Biochemist: The target is the head-tail adaptor protein from Herpetosiphon: MMAIDAHFNHRCEVQRAETTQDDYNTDILTWKTHLTDVACRLVIKEERVQRTDDAERAVITTYALMVRAGTDIQHGDRIVNLVIDGVATTGGYRIDQIKPRRAASQRHITCTVEYFHDRS

The starting design is a 64-residue minibinder: GPPPPTAADVFEAAGRGVDVAFAAIVRAEDEDENIKDAIRRFMRENGTEGMDEESLSLLESLLQ

Computed backbone of the complex, before any changes:
């Protein structure tokens, strides 16, 4: 049936930006916790080895994030405090694109996400 | 103490497993391919030897 979301055993926090104005009409961006303890699955979509002129190798990793349908996420949200198999991890993931569901009956949403090392 | 791991570190330590199956699923979604066809192709091309039980269970459940 819809077995794939039975394997959403990663957990994360979703942060969403709020923009407010100070007394001088300057925008202040504040990241607030939007959702906690979200069932999800982080997926390594692709790893590419990029060679440099110095024969050094750089690994470029692209990620996807799967969540259950109905999870209130949107473009620009940040994924932080990701726990994989009980292991707390560092870093975060910005939601880049939320893919349209392939059918109304699809019980999950797949997003492209971009890793960032420094959280705010 | 040592710094906490990244997700990449955790996946690297785990080796081949259910995450490889999820990568195949995501790729099928990207290509607008039938998921069952993609899973059958993945299993044919990569085999199932050496895969852990969670990975096999996921693949089998998707083929139901």
């Amino acid at each position: 049936m819809m077995a794939i979301d039975a394997h959403f055993n990663h957990r994360c926090e979703v942060q969403r930006a709020e923009t407010t104005q100070d007394d001088y009409n300057t925008d202040i961006l504040t990241w607030k916790t939007h959702l906690t303890d979200v069932a999800c699955r982080l997926v390594i979509k692709e790893e590419r080895v990029q060679r440099t002129d110095d024969a050094e190798r750089a690994v470029i990793t692209t990620y996807a994030l799967m969540v259950r349908a109905g999870t209130d996420i949107q473009h620009g949200d940040r994924i932080v405090n990701l726990v994989i198999d009980g292991v707390a991890t560092t870093g975060g993931y910005r939601i880049d694109q939320i893919k349209p569901r392939r059918a109304a009956s699809q019980r999950h949403i797949t997003c492209t996400v971009e890793y960032f090392h420094d959280r705010s | 103490g040592p710094p906490p791991p990244t997700a990449a570190d955790v996946f690297e330590a785990a080796g081949r497993g259910v995450d490889v199956a999820f990568a195949a699923i995501v790729r099928a979604e990207d290509e607008d391919e039938n998921i069952k066809d993609a899973i059958r192709r993945f299993m044919r091309e990569n085999g199932t030897e050496g895969m852990d039980e969670e990975s096999l269970s996921l693949l089998e459940s998707l083929l139901q």

What does the site look like?

Structural biologist: The structures and effects on binding are all computed predictions, not measurements. On the binder's second helix, F22 and V26 rest on a largely nonpolar surface that includes target I4, V43, A64 and M66. Around them, acidic binder residues pair with target R41, K45, K99 and R102. The first helix sets F11 against target H10, L42, I44 and I84, and the loop before it runs along target T90.

Biochemist: What does A28P do in the second helix?

Structural biologist: It is predicted to impair binding severely. Binder A28 only grazes target R102, yet with proline the binder cannot be placed reliably. Proline lacks the amide hydrogen that a helix needs, so it probably distorts this one.

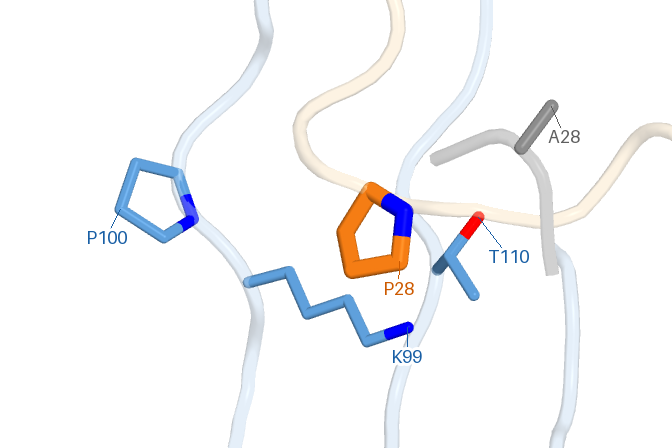
A28P overlaid on the earlier pose near target K99, P100 and T110, with the old side chain gray, the new one orange and target residues blue. Here and below, any dashes link polar atoms that lie close in one sampled model; some don't hold up in repeat predictions, and the text doesn't count them.

Biochemist: And E29M, next door?

Structural biologist: A large loss of binding is predicted here too. Binder E29 hydrogen-bonds to target H108 and T110, whereas the variant has no dependable bound arrangement. Methionine presumably cannot satisfy those polar partners.

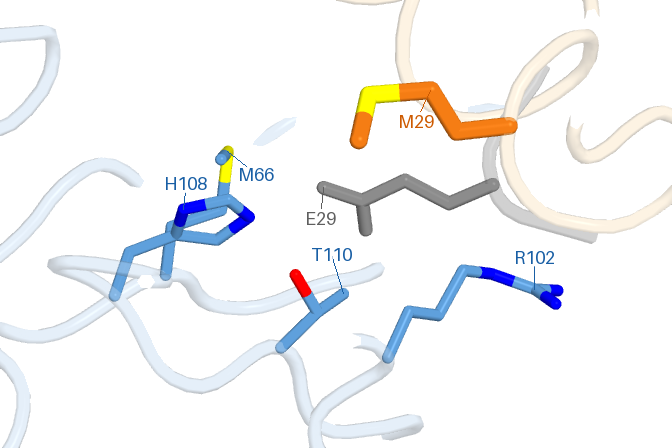
E29M with target M66, R102, H108 and T110.

Biochemist: What about E29Q?

Structural biologist: Predicted binding is essentially unchanged. Glutamine keeps the hydrogen bond to target T110, though not the one to H108. That suggests hydrogen bonding matters more here than charge. The starting design remains the running best.

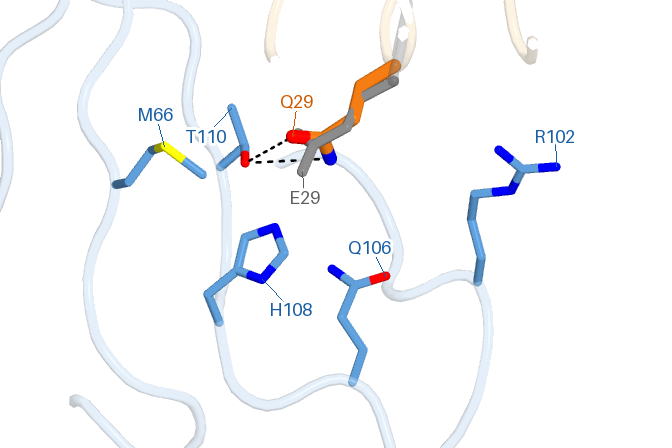
E29Q with target residues including H108 and T110.

Biochemist: How does F22N fare, earlier in that helix?

Structural biologist: It is predicted to impair binding greatly. The phenylalanine lies against target I4, H7, R41, V43 and M66, while asparagine reaches only V43, and binder V26 loses its own contact with that valine. A small polar group seems unable to cover this broad patch.

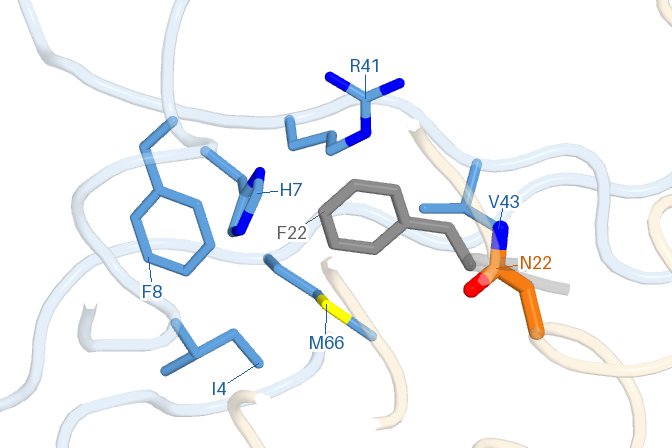
F22N among target I4, H7, F8, R41, V43 and M66.

Biochemist: What happens with L58Y in the fourth helix?

Structural biologist: The mutation is predicted to impair binding. Leucine touches target H7, and tyrosine touches both H7 and I4. The added contact doesn't explain the decline, though the rigid ring or its hydroxyl may fit awkwardly.

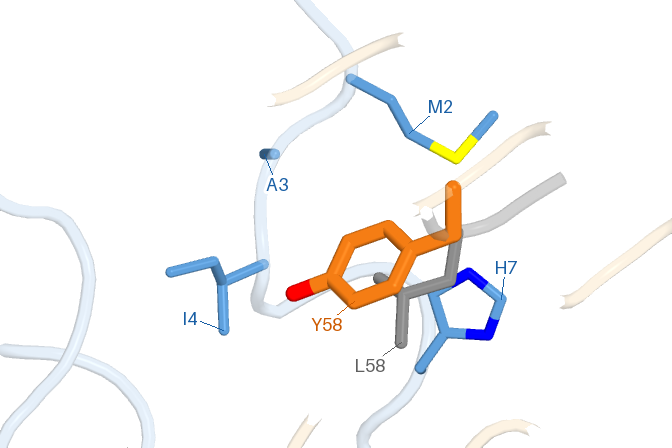
L58Y beside target M2, A3, I4 and H7.

Biochemist: And P5R, in the binder's opening loop?

Structural biologist: This is predicted to improve binding, and the variant becomes the running best. The main-chain hydrogen bond with target T90 persists, and the backbone of R5 makes a further bond to that threonine. Replacing proline frees an amide hydrogen, so the benefit may come from the backbone more than the charge.

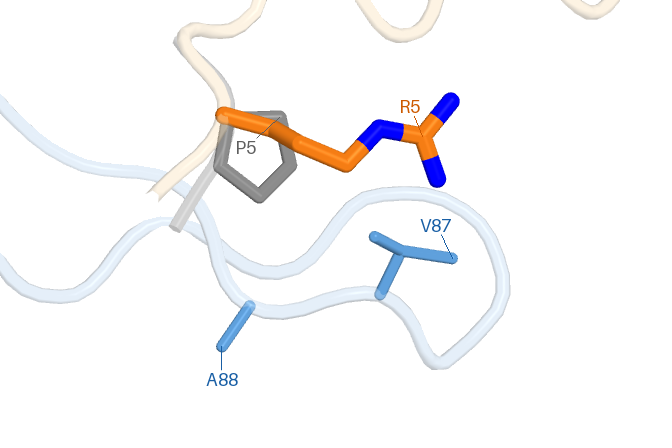
P5R near target V87 and A88.

Biochemist: With R5 in place, what does F11Y do in the first helix?

Structural biologist: It is expected to impair binding. Tyrosine keeps the ring's contacts with target H10, L42, I44 and I84 and adds a hydrogen bond to the L42 backbone. That bond may not repay the cost of stripping water from a hydroxyl in such a greasy spot.

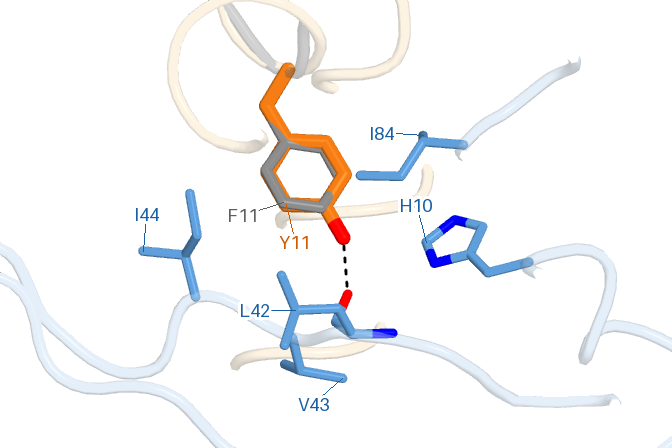
F11Y among target H10, L42, V43, I44 and I84.

Biochemist: What about T6S, just before that helix?

Structural biologist: Binding is predicted to be impaired. Threonine brushes target T89, T90 and Y115, and serine, a methyl group smaller, no longer reaches Y115. Binder F22 also loses target F8. Such light contacts offer only a partial explanation.

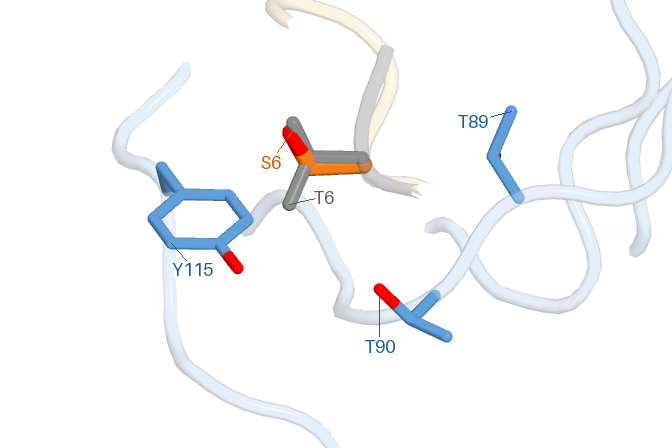
T6S near target T89, T90 and Y115.

Biochemist: How does F22Y compare with the running best?

Structural biologist: It is predicted to impair binding. Tyrosine covers the same patch, which now includes target F8, and hydrogen-bonds to the backbone of target I4 and H7. However, the salt bridge from binder E54 to target R41 disappears. Accommodating the hydroxyl may disturb neighboring interactions.

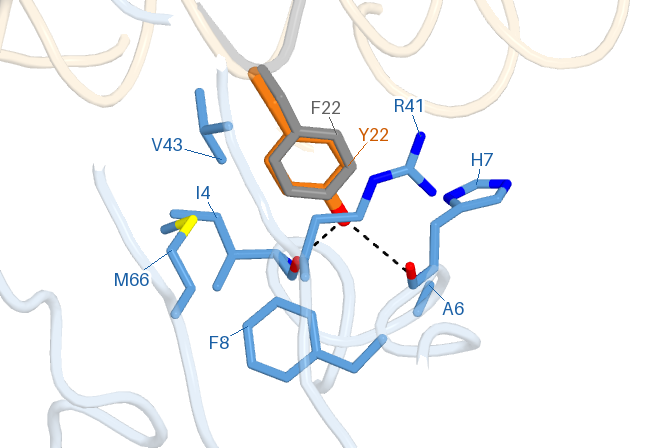
F22Y with target residues including I4, H7, F8 and R41.

Biochemist: And F11E?

Structural biologist: The prediction is impaired binding. Glutamate makes no lasting contact where phenylalanine met target H10, L42, I44 and I84. Nearby, binder V10 loses target V87, and binder R16 loses its salt bridge to target D85. The carboxylate probably prefers water to this nonpolar surface.

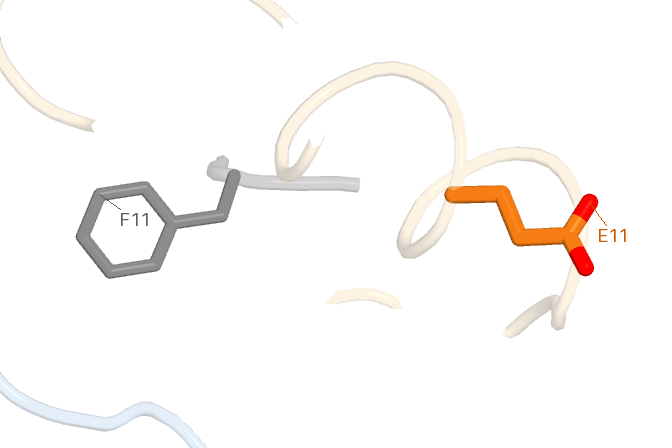
F11E with the old binder overlaid on the new pose and no target residue close enough to draw.

Biochemist: What does L58I do?

Structural biologist: It is predicted to impair binding. In the running best, leucine touches target I4 and H7, but isoleucine keeps only H7. Binder S61 gains a hydrogen bond to that histidine, while losses include the bridge from binder E54 to target R41. Taken with L58Y, this suggests that leucine's shape matters.

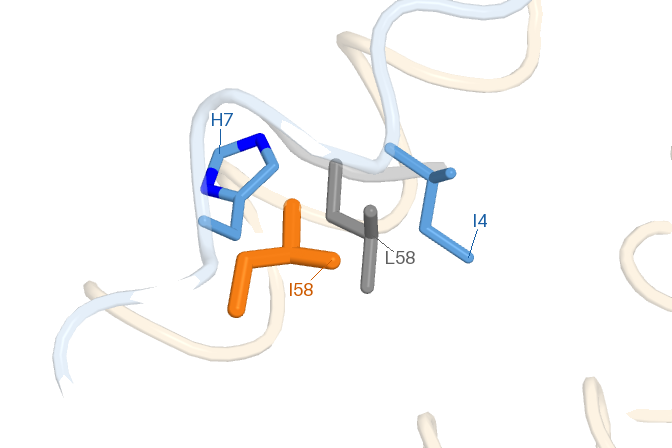
L58I beside target I4 and H7.

Biochemist: What about G15A, in the loop after the first helix?

Structural biologist: Predicted binding stays about the same. Neither residue has a persistent contact with the target, so the extra methyl appears to matter little. The running best keeps glycine.

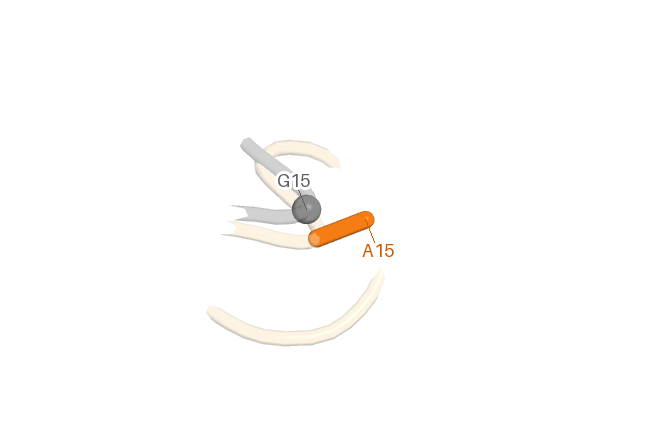
G15A, with no target residue close enough to draw.

Biochemist: And A28G, back in the second helix?

Structural biologist: That is predicted to impair binding. The faint contact with target R102 goes, as does the bridge from binder R16 to target D85, although binder E29 gains one to target R101. Glycine, like proline, is a poor helix former, so alanine's role may be mainly structural.

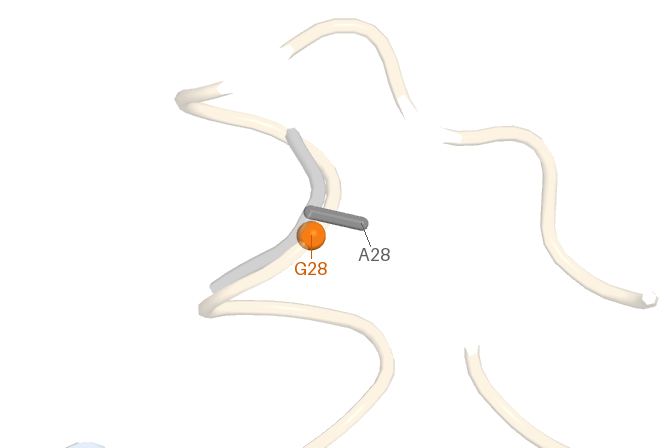
A28G, with no target residue within drawing range.

Biochemist: How does L62M fare in the fourth helix?

Structural biologist: It is predicted to improve binding, and it joins P5R in the running best. Leucine only skims target I4, whereas methionine settles against it. The longer, flexible side chain plausibly closes a gap while staying nonpolar.

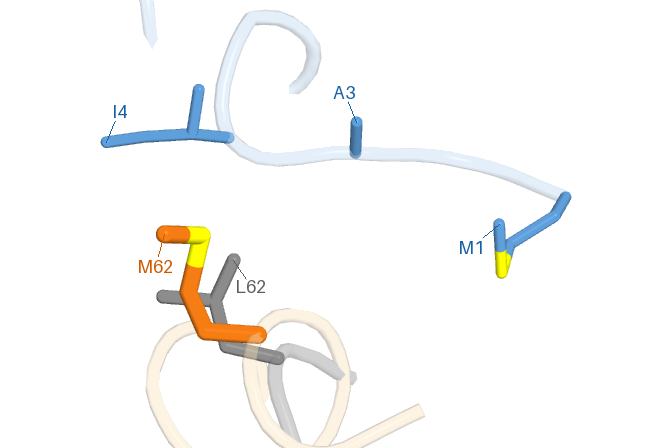
L62M near target M1, A3 and I4.

Biochemist: What happens with I35P in the third helix?

Structural biologist: Impaired binding is predicted. Isoleucine leans on target R102, and proline loses that contact. The hydrogen bond from the backbone of binder E33 to the same arginine also goes, perhaps because proline reshapes the adjoining loop.

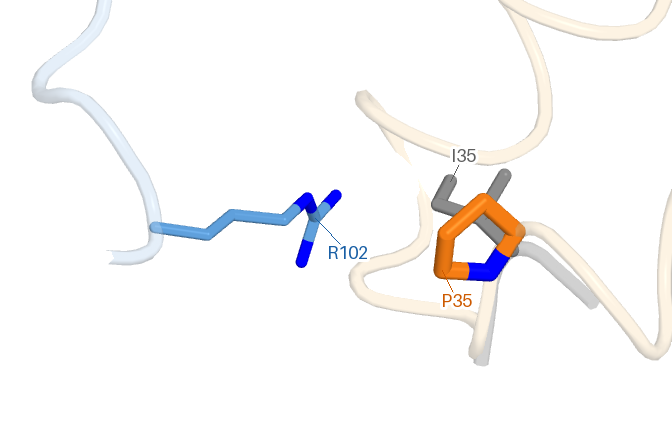
I35P beside target R102.

Biochemist: And F11M?

Structural biologist: The mutation is predicted to improve binding and is carried forward. Methionine meets target H10, L42, I44 and I84 just as phenylalanine does, so the contacts alone don't explain the gain. It may mold to the patch better, without the polarity of tyrosine or glutamate.

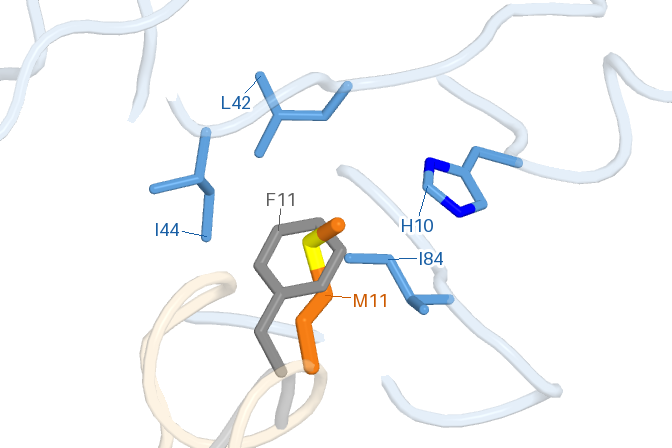
F11M among target H10, L42, I44 and I84.

Biochemist: Which design is best overall?

Structural biologist: The variant with P5R, F11M and L62M, which is predicted to bind far better than the start: GPPPRTAADVMEAAGRGVDVAFAAIVRAEDEDENIKDAIRRFMRENGTEGMDEESLSLLESMLQ

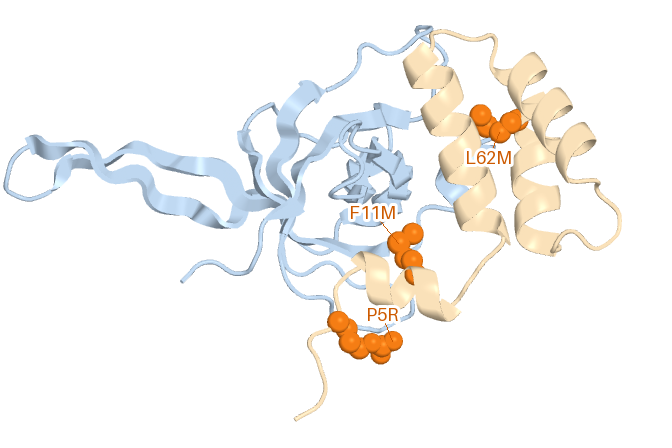
The final complex, with the target pale blue, the binder pale orange and the side chains changed by P5R, F11M and L62M as orange spheres.

Biochemist: So what does this target want from a binder?

Structural biologist: The predictions favor well-fitted nonpolar side chains on two patches. One takes binder F22 against target I4, H7, F8, R41, V43 and M66, with binder V26 alongside and binder L58 and M62 gathered around target I4. The other, formed by target H10, L42, I44 and I84, prefers methionine at binder position 11 among the residues tried.

Around those patches, they favor a hydrogen-bonding glutamate or glutamine at position 29 for target T110, and arginine at position 5, whose backbone bonds to target T90. Binder I35 rests on target R102. The modelled interface also pairs binder D19 and E54 with target R41, binder D30 with target K45 and K99, and binder D32 with target R102, although no variant tests those acids directly.

The predictions argue against polar or charged groups at binder positions 11 and 22, even when they add hydrogen bonds, and against methionine at 29, serine at 6, and tyrosine or isoleucine at 58. They also disfavor poor helix formers, namely proline at 28 or 35 and glycine at 28, even where the original residue hardly meets the target.